Mutating a nanobody against a glyoxalase-family protein

The nanobody covers a patch of helices and neighbouring loops on a glyoxalase/bleomycin resistance protein/dioxygenase from Gammaproteobacteria. All structures here are predictions, and every effect on binding is computed from them, not measured.

Target: MPAKGIHHIGLTVNNWAVSAPFYKTLAAALGASPFIENEGAPHRRENGNVIIFAGPDFMFSVWEAFEENKSNQFKDYNVGLHHFAFNAVSREAVNELYEQMKAIGAEIVDAPQEYDYVPGYYAVFFRDPDGLRIEYAYVPG

Starting nanobody: QVQLQESGGGLVQAGGSLRLSCAVSGITSKIYVNYWYRQAPGKQRELVAIINGVDFPYYADSAKGRFTISRDNTKNTVYLQMDNLKPEDTAVYYCNAFFLATDYWGQGTQVTVSS

The predicted pose of the binder on its target:
């Protein structure tokens, strides 16, 4: 039987003071809400900083890195996560997220534009504070 | 420049209703998140309800079925309708707006539910 899709993605972030507001801004634009914030993730970190975001059809979470691991940084084409993408409901949603990411000083990799994967594929690429590549894509259909 | 002003708190008997309002000024975008929090004496501040950037609500377990969050985007005002109030709902209720990586807080409004 086929999978229904990705249920969630968990991300580890370095500077909580910078990354938490970034991801809360991203989540707000995606229509996701923080339903667990700093509750203490009992399975990994009793006192650790964590936010779990729940959207209509997806979830994602951000977890503060252990202090001894904070020298690690994302680099393009390192083994691991290359990028990930959220589904946008419209081209307007892609443009709105782009403007909000600019307003908070996020690095823009590609401004909103069409891509040749399928007709009308419209996406923006940007980075989180650790350099992780994130895409917001509208696929007509 | 962003300011939040709560109103609608007061004294009410158990089983009663109150509607809290939070007027938000200084935000021109509709894409921001509003929270209601409360803090009872001697307790930590706790989440009550969220209305996100697409007006979808979320409720803490203590609020489900009794409280309704809503937002009037033409008045930039968020509401918390509280029905079937109980003495344990007694707290200072705080409005929050989160916009562009920044939290903005109101001063709080007291709700007191008598038995």
């Amino acid at each position: 039987m086929p999978a229904k899709g990705i249920h969630h993605i968990g991300l580890t972030v370095n500077n909580w003071a910078v990354s938490a507001p970034f991801y809360k801004t991203l989540a707000a634009a995606l229509g996701a809400s923080p339903f667990i914030e700093n509750e203490g993730a009992p399975h990994r970190r009793e006192n650790g900083n964590v936010i779990i975001f729940a959207g209509p059809d997806f979830m994602f979470s951000v977890w503060e890195a252990f202090e001894e691991n904070k020298s690690n940084q994302f680099k393009d084409y390192n083994v691991g996560l290359h990028h990930f993408a959220f589904n946008a409901v419209s081209r307007e949603a892609v443009n709105e997220l782009y403007e909000q990411m600019k307003a908070i000083g996020a690095e823009i990799v590609d401004a909103p534009q069409e891509y040749d994967y399928v007709p009308g594929y419209y996406a923006v690429f940007f980075r989180d504070p650790d350099g992780l590549r994130i895409e917001y894509a509208y696929v007509p259909g | 420049q962003v300011q939040l002003q709560e109103s609608g708190g007061g004294l009410v008997q158990a089983g009663g209703s109150l509607r809290l309002s939070c007027a938000v000024s200084g935000i021109t975008s509709k894409i921001y998140v509003n929270y209601w929090y409360r803090q009872a004496p001697g307790k930590q501040r706790e989440l009550v309800a969220i209305i996100n950037g697409v007006d979808f609500p979320y409720y803490a377990d203590s609020a489900k079925g009794r409280f309704t969050i809503s937002r009037d985007n033409t008045k930039n005002t968020v509401y918390l309708q509280m029905d079937n109030l109980k003495p344990e709902d007694t707290a200072v209720y705080y409005c929050n707006a989160f916009f562009l990586a920044t939290d903005y807080w109101g001063q709080g409004t007291q709700v007191t539910v008598s038995s």

Residues are numbered sequentially along each chain, not by an antibody scheme. All mutations are in the binder, and each design is compared with its parent, the best design so far.

1. Q: What does I31S do in CDR1, where the isoleucine rests against the target's A29 and E96? A: The modelled interface improves greatly, and this design becomes the parent. The serine hydrogen-bonds to the target's Q100. Binder F56 gains contact with target A54, G55 and P56, while binder F98 loses target P21 and T25. A small polar group probably suits the glutamate and glutamine here better than a branched hydrocarbon does.

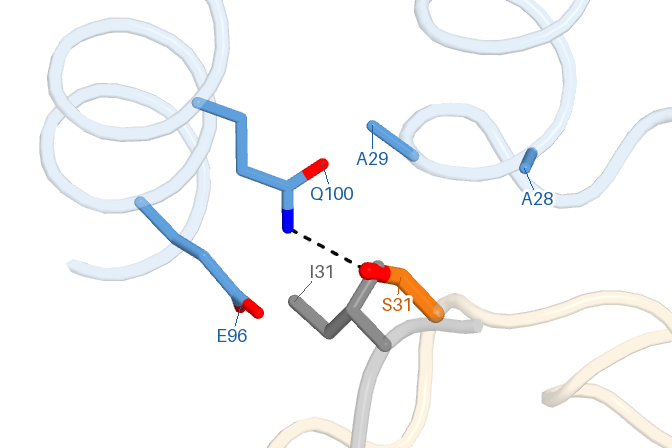
I31S near target A28, A29, E96 and Q100, with the old side chain gray, the new one orange and target residues blue. The close-ups each come from a single predicted structure, whose polar contacts are dashed; the text counts only contacts that most of the models share.

2. Q: In CDR2, Y58 touches the target's F35, and in CDR3, A101 touches target P21 and hydrogen-bonds through its backbone to T25. How does Y58L+A101N fare? A: Computed binding goes up, and both mutations are carried forward. L58 lies against target S33 and I36. N101 keeps alanine's contacts, reaches target I104 and adds another hydrogen bond to T25, while binder F98 regains P21 and T25. Either mutation could be responsible.

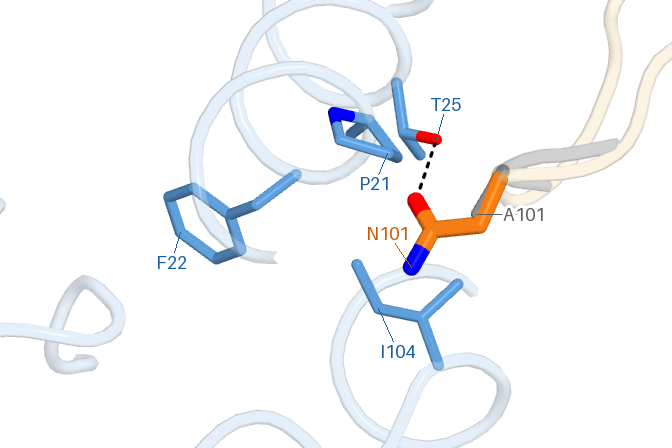
A101N among target P21, F22, T25 and I104.

3. Q: Binder V33 in CDR1 sits on the target's A28. What follows from V33S? A: The mutation is predicted to diminish binding and is dropped. The serine only grazes target A28 and A32, and binder F56 loses target G55. Despite new contacts at binder S31, a hydroxyl seems a poor substitute for valine's methyl groups against these alanines.

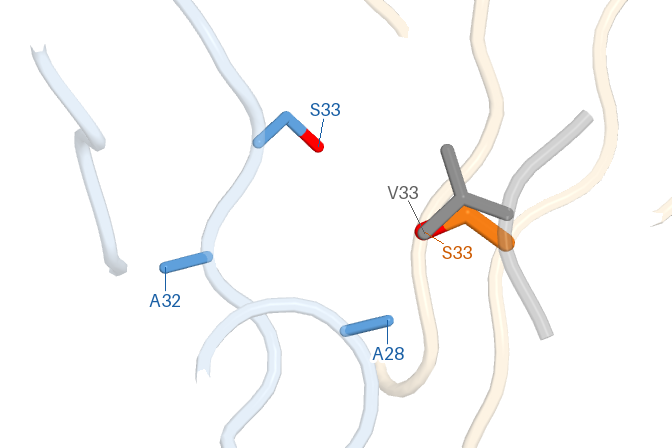
V33S beside target A28, A32 and S33.

4. Q: CDR2's N52 hydrogen-bonds to the target's G31 backbone and S33, while binder N101 meets target P21, T25 and I104. What about N52R+N101R? A: Computed binding falls sharply, and the parent stays. No reliable binding orientation emerges. Long, charged arginines may not fit these close contacts, but their effects cannot be separated.

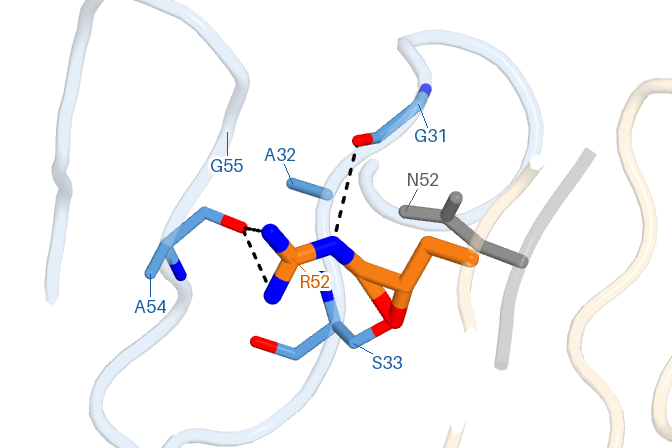
N52R with target G31, A32, S33, A54 and G55.

5. Q: What happens with N101L, replacing the asparagine that touches target P21 and I104 and hydrogen-bonds to T25? A: Predicted binding is about unchanged, so N101 is kept. Leucine preserves the P21 and I104 contacts and the backbone bond to T25, but cannot make the side-chain bond. That bond appears dispensable, perhaps because leucine's nonpolar surface compensates.

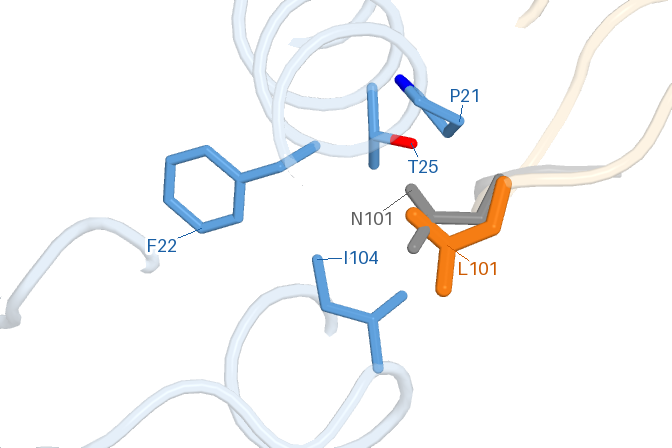
N101L among target P21, F22, T25 and I104.

6. Q: And N52L, at the asparagine bonded to the target's G31 backbone and S33? A: The modelled interface deteriorates badly, and the mutation is set aside. Leucine touches target A28, G31, A32 and S33 but makes neither hydrogen bond. Binder V33, V54 and F56 also lose contacts. Since the two side chains are similar in size, the amide's bonding is probably what holds this region in place.

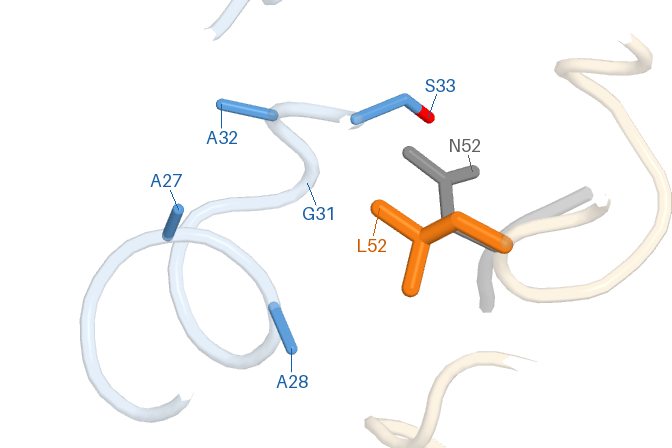
N52L near target A27, A28, G31, A32 and S33.

7. Q: Binder Y35 in CDR1 lightly brushes target K24 and P34 in this parent, and N52 bonds to target G31 and S33. What does Y35T+N52L give? A: A steep drop in computed binding leaves the parent in place. The nanobody no longer docks in a dependable way. N52L is already damaging alone, so threonine's share is uncertain.

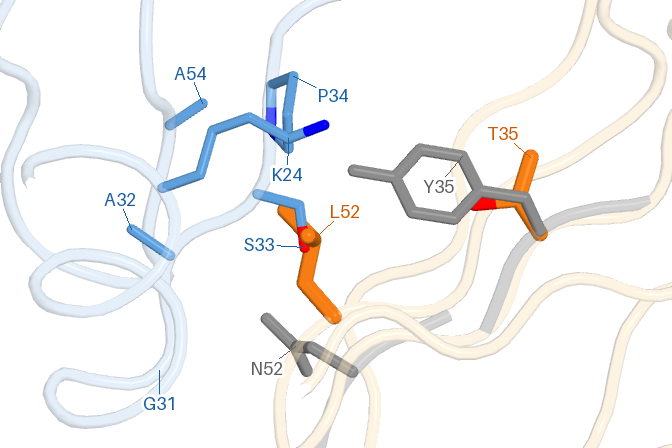
Y35T+N52L laid onto the parent's pose, with target K24, G31, A32, S33, P34 and A54.

8. Q: I50 in CDR2 leans on the target's I36. What is the effect of its isomer, I50L? A: The modelled interface is about as good as before, and I50 stays. Leucine only skims target S33 and P34, with small gains and losses elsewhere. The exact branching of this hydrophobic side chain seems to matter little.

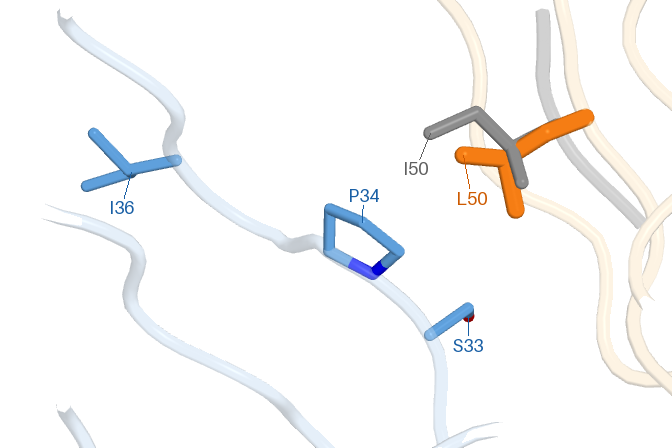
I50L beside target S33, P34 and I36.

9. Q: In this parent's model, binder S31 hydrogen-bonds to target E96, and N101 contacts target P21, T25 and I104. How does S31P+N101A turn out? A: The pair is predicted to diminish binding severely and is discarded. No convincing complex forms in the model. Alanine at 101 is tolerated in design 1, so suspicion falls on proline, which lacks the hydroxyl and constrains the loop, though it is not tested alone.

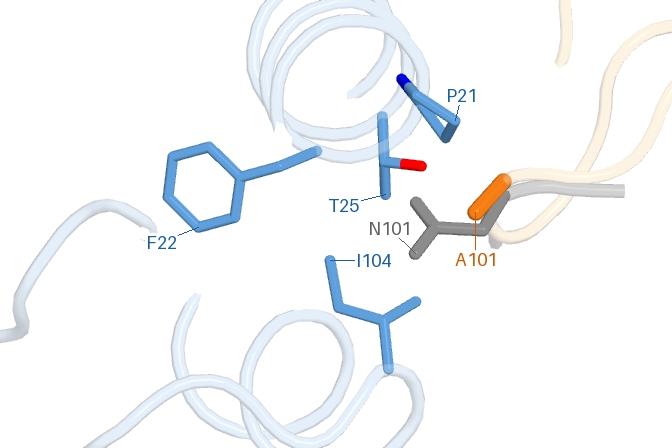
N101A among target P21, F22, T25 and I104.

10. Q: CDR3's L100 nestles against the target's Q100, A103 and I104. What comes of L100P? A: Computed binding goes far down, so leucine remains. The model cannot place the nanobody with confidence. Proline may both shorten the reach to this helix and distort the backbone beside the N101 bond to target T25.

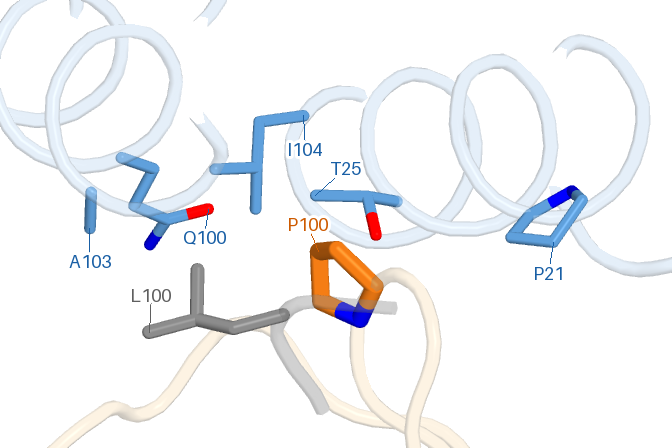
L100P laid onto the parent's pose, with target P21, T25, Q100, A103 and I104.

11. Q: Binder L58 lies against target S33 and I36. What does L58S change? A: It is predicted to boost binding strongly, and this design is the new parent. Serine touches target F35 and hydrogen-bonds to the backbone of I36. Binder V33 and N52 gain contact with target S33, and V54 with target P56. The small side chain probably lets CDR2 settle closer while pairing with an exposed backbone group.

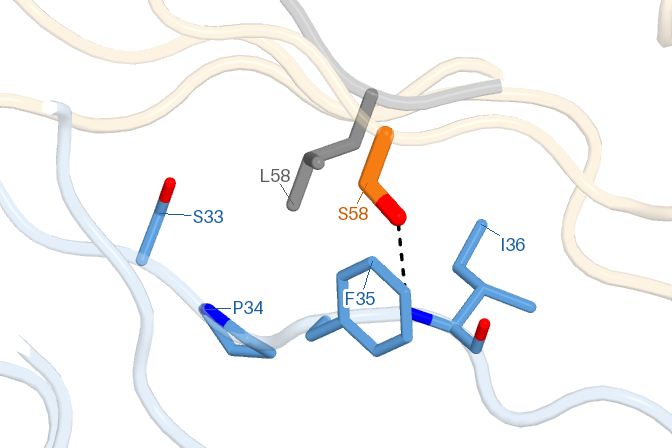
L58S along target S33, P34, F35 and I36.

12. Q: Binder S31 now bonds to target Q100, while S58 touches target F35 and bonds to the I36 backbone. What results from S31L+S58L? A: The modelled interface deteriorates markedly, and both serines stay. L31 touches target A29 and E96, and L58 touches target S33 and F35, but both hydrogen bonds vanish. Binder V33, L47 and I50 lose contacts too. Undoing design 11 could explain much of the loss, leaving the cost of S31L unclear.

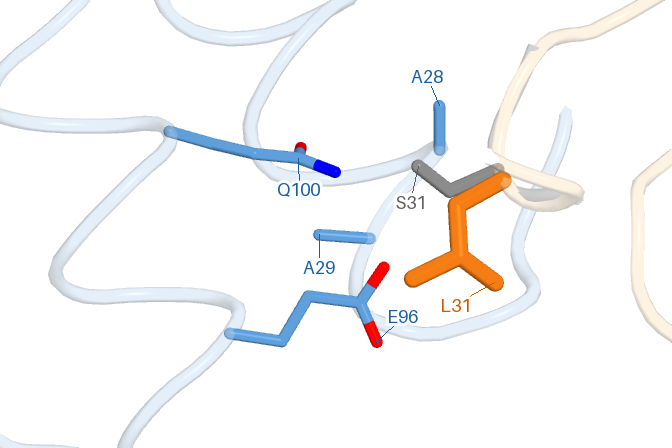
S31L near target A28, A29, E96 and Q100.

13. Q: CDR2's P57 has no consistent target contact, whereas S58 meets target F35 and the I36 backbone. How does P57A+S58I compare? A: Computed binding goes down a long way, and neither mutation is kept. A57 also makes no lasting contact. I58 touches target S33 and F35 without the hydrogen bond, and binder L47 and I50 lose target I36. This fits a preference for serine at 58, although removing proline could also loosen the loop.

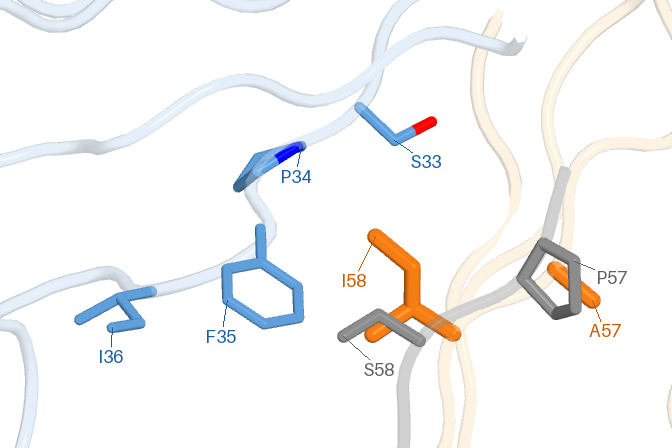
P57A+S58I with target S33, P34, F35 and I36.

14. Q: D103 in CDR3 makes only glancing contact with the target's K24. What does D103Q do? A: Predicted binding drops heavily, and the aspartate is retained. No trustworthy docked structure is found. So light a contact does not explain this, though lost attraction to the lysine or a changed loop shape might.

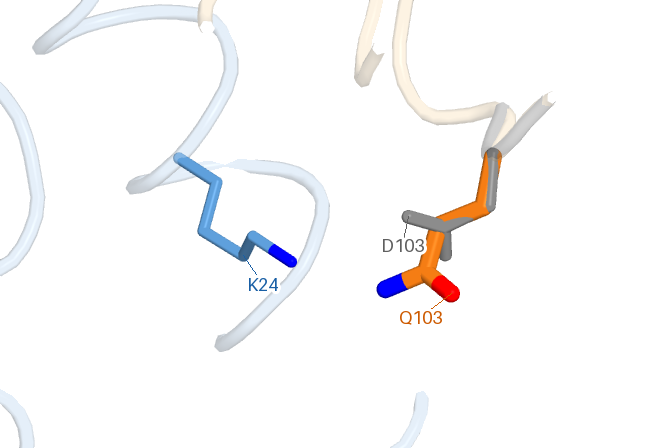
D103Q laid onto the parent's pose, with target K24.

15. Q: Binder Y35 rests on the target's P34 in this parent. What about Y35I? A: The modelled interface becomes much poorer, and the mutation is not adopted. Isoleucine holds no steady contact with the target, although binder S58 gains some with target I36. Aromatic rings pair well with proline, and the shorter side chain probably cannot reach it.

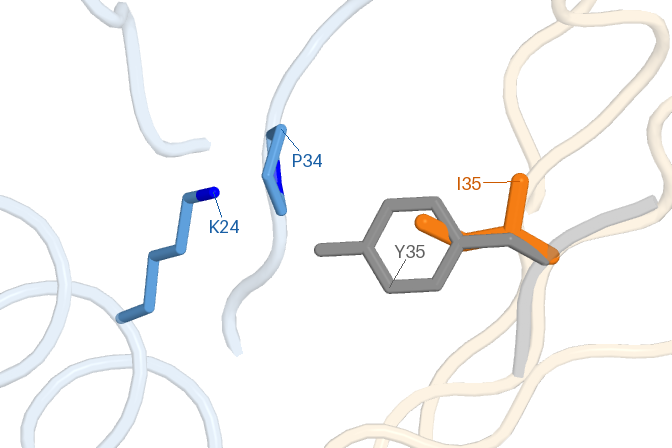
Y35I near target K24 and P34.

The best design overall is design 11, which differs from the start by I31S+Y58S+A101N. Its predicted binding is far better than the starting nanobody's, and its interface is modelled with confidence.

Final nanobody: QVQLQESGGGLVQAGGSLRLSCAVSGITSKSYVNYWYRQAPGKQRELVAIINGVDFPSYADSAKGRFTISRDNTKNTVYLQMDNLKPEDTAVYYCNAFFLNTDYWGQGTQVTVSS

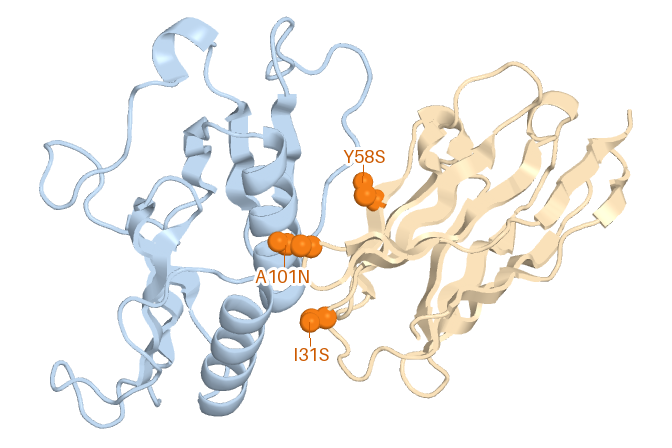
The final complex, with the target pale blue, the binder pale orange and side chains that differ from the start as orange spheres.

What does this target want from a binder? The predictions favor compact hydrogen-bonding side chains at three binder positions: serine at 31 near target E96 and Q100, asparagine at 52 for the G31 backbone and S33, and serine at 58 for the I36 backbone. Around these, they favor nonpolar contacts, with binder V33 on target A28, the Y35 ring on P34, and L100 against Q100 and I104. Binder F56 and F98 add aromatic contacts but are not tested by mutation.

Binder position 50 accepts isoleucine or leucine, and 101 accepts asparagine or leucine, both of which keep the backbone bond to target T25. The models argue against bulky aliphatic residues at binder positions 31, 52 and 58, serine at 33, isoleucine at 35, proline at 100 and glutamine in place of D103. The arginines at 52 and 101 and the proline at 31 also look risky, though that evidence comes only from paired mutations.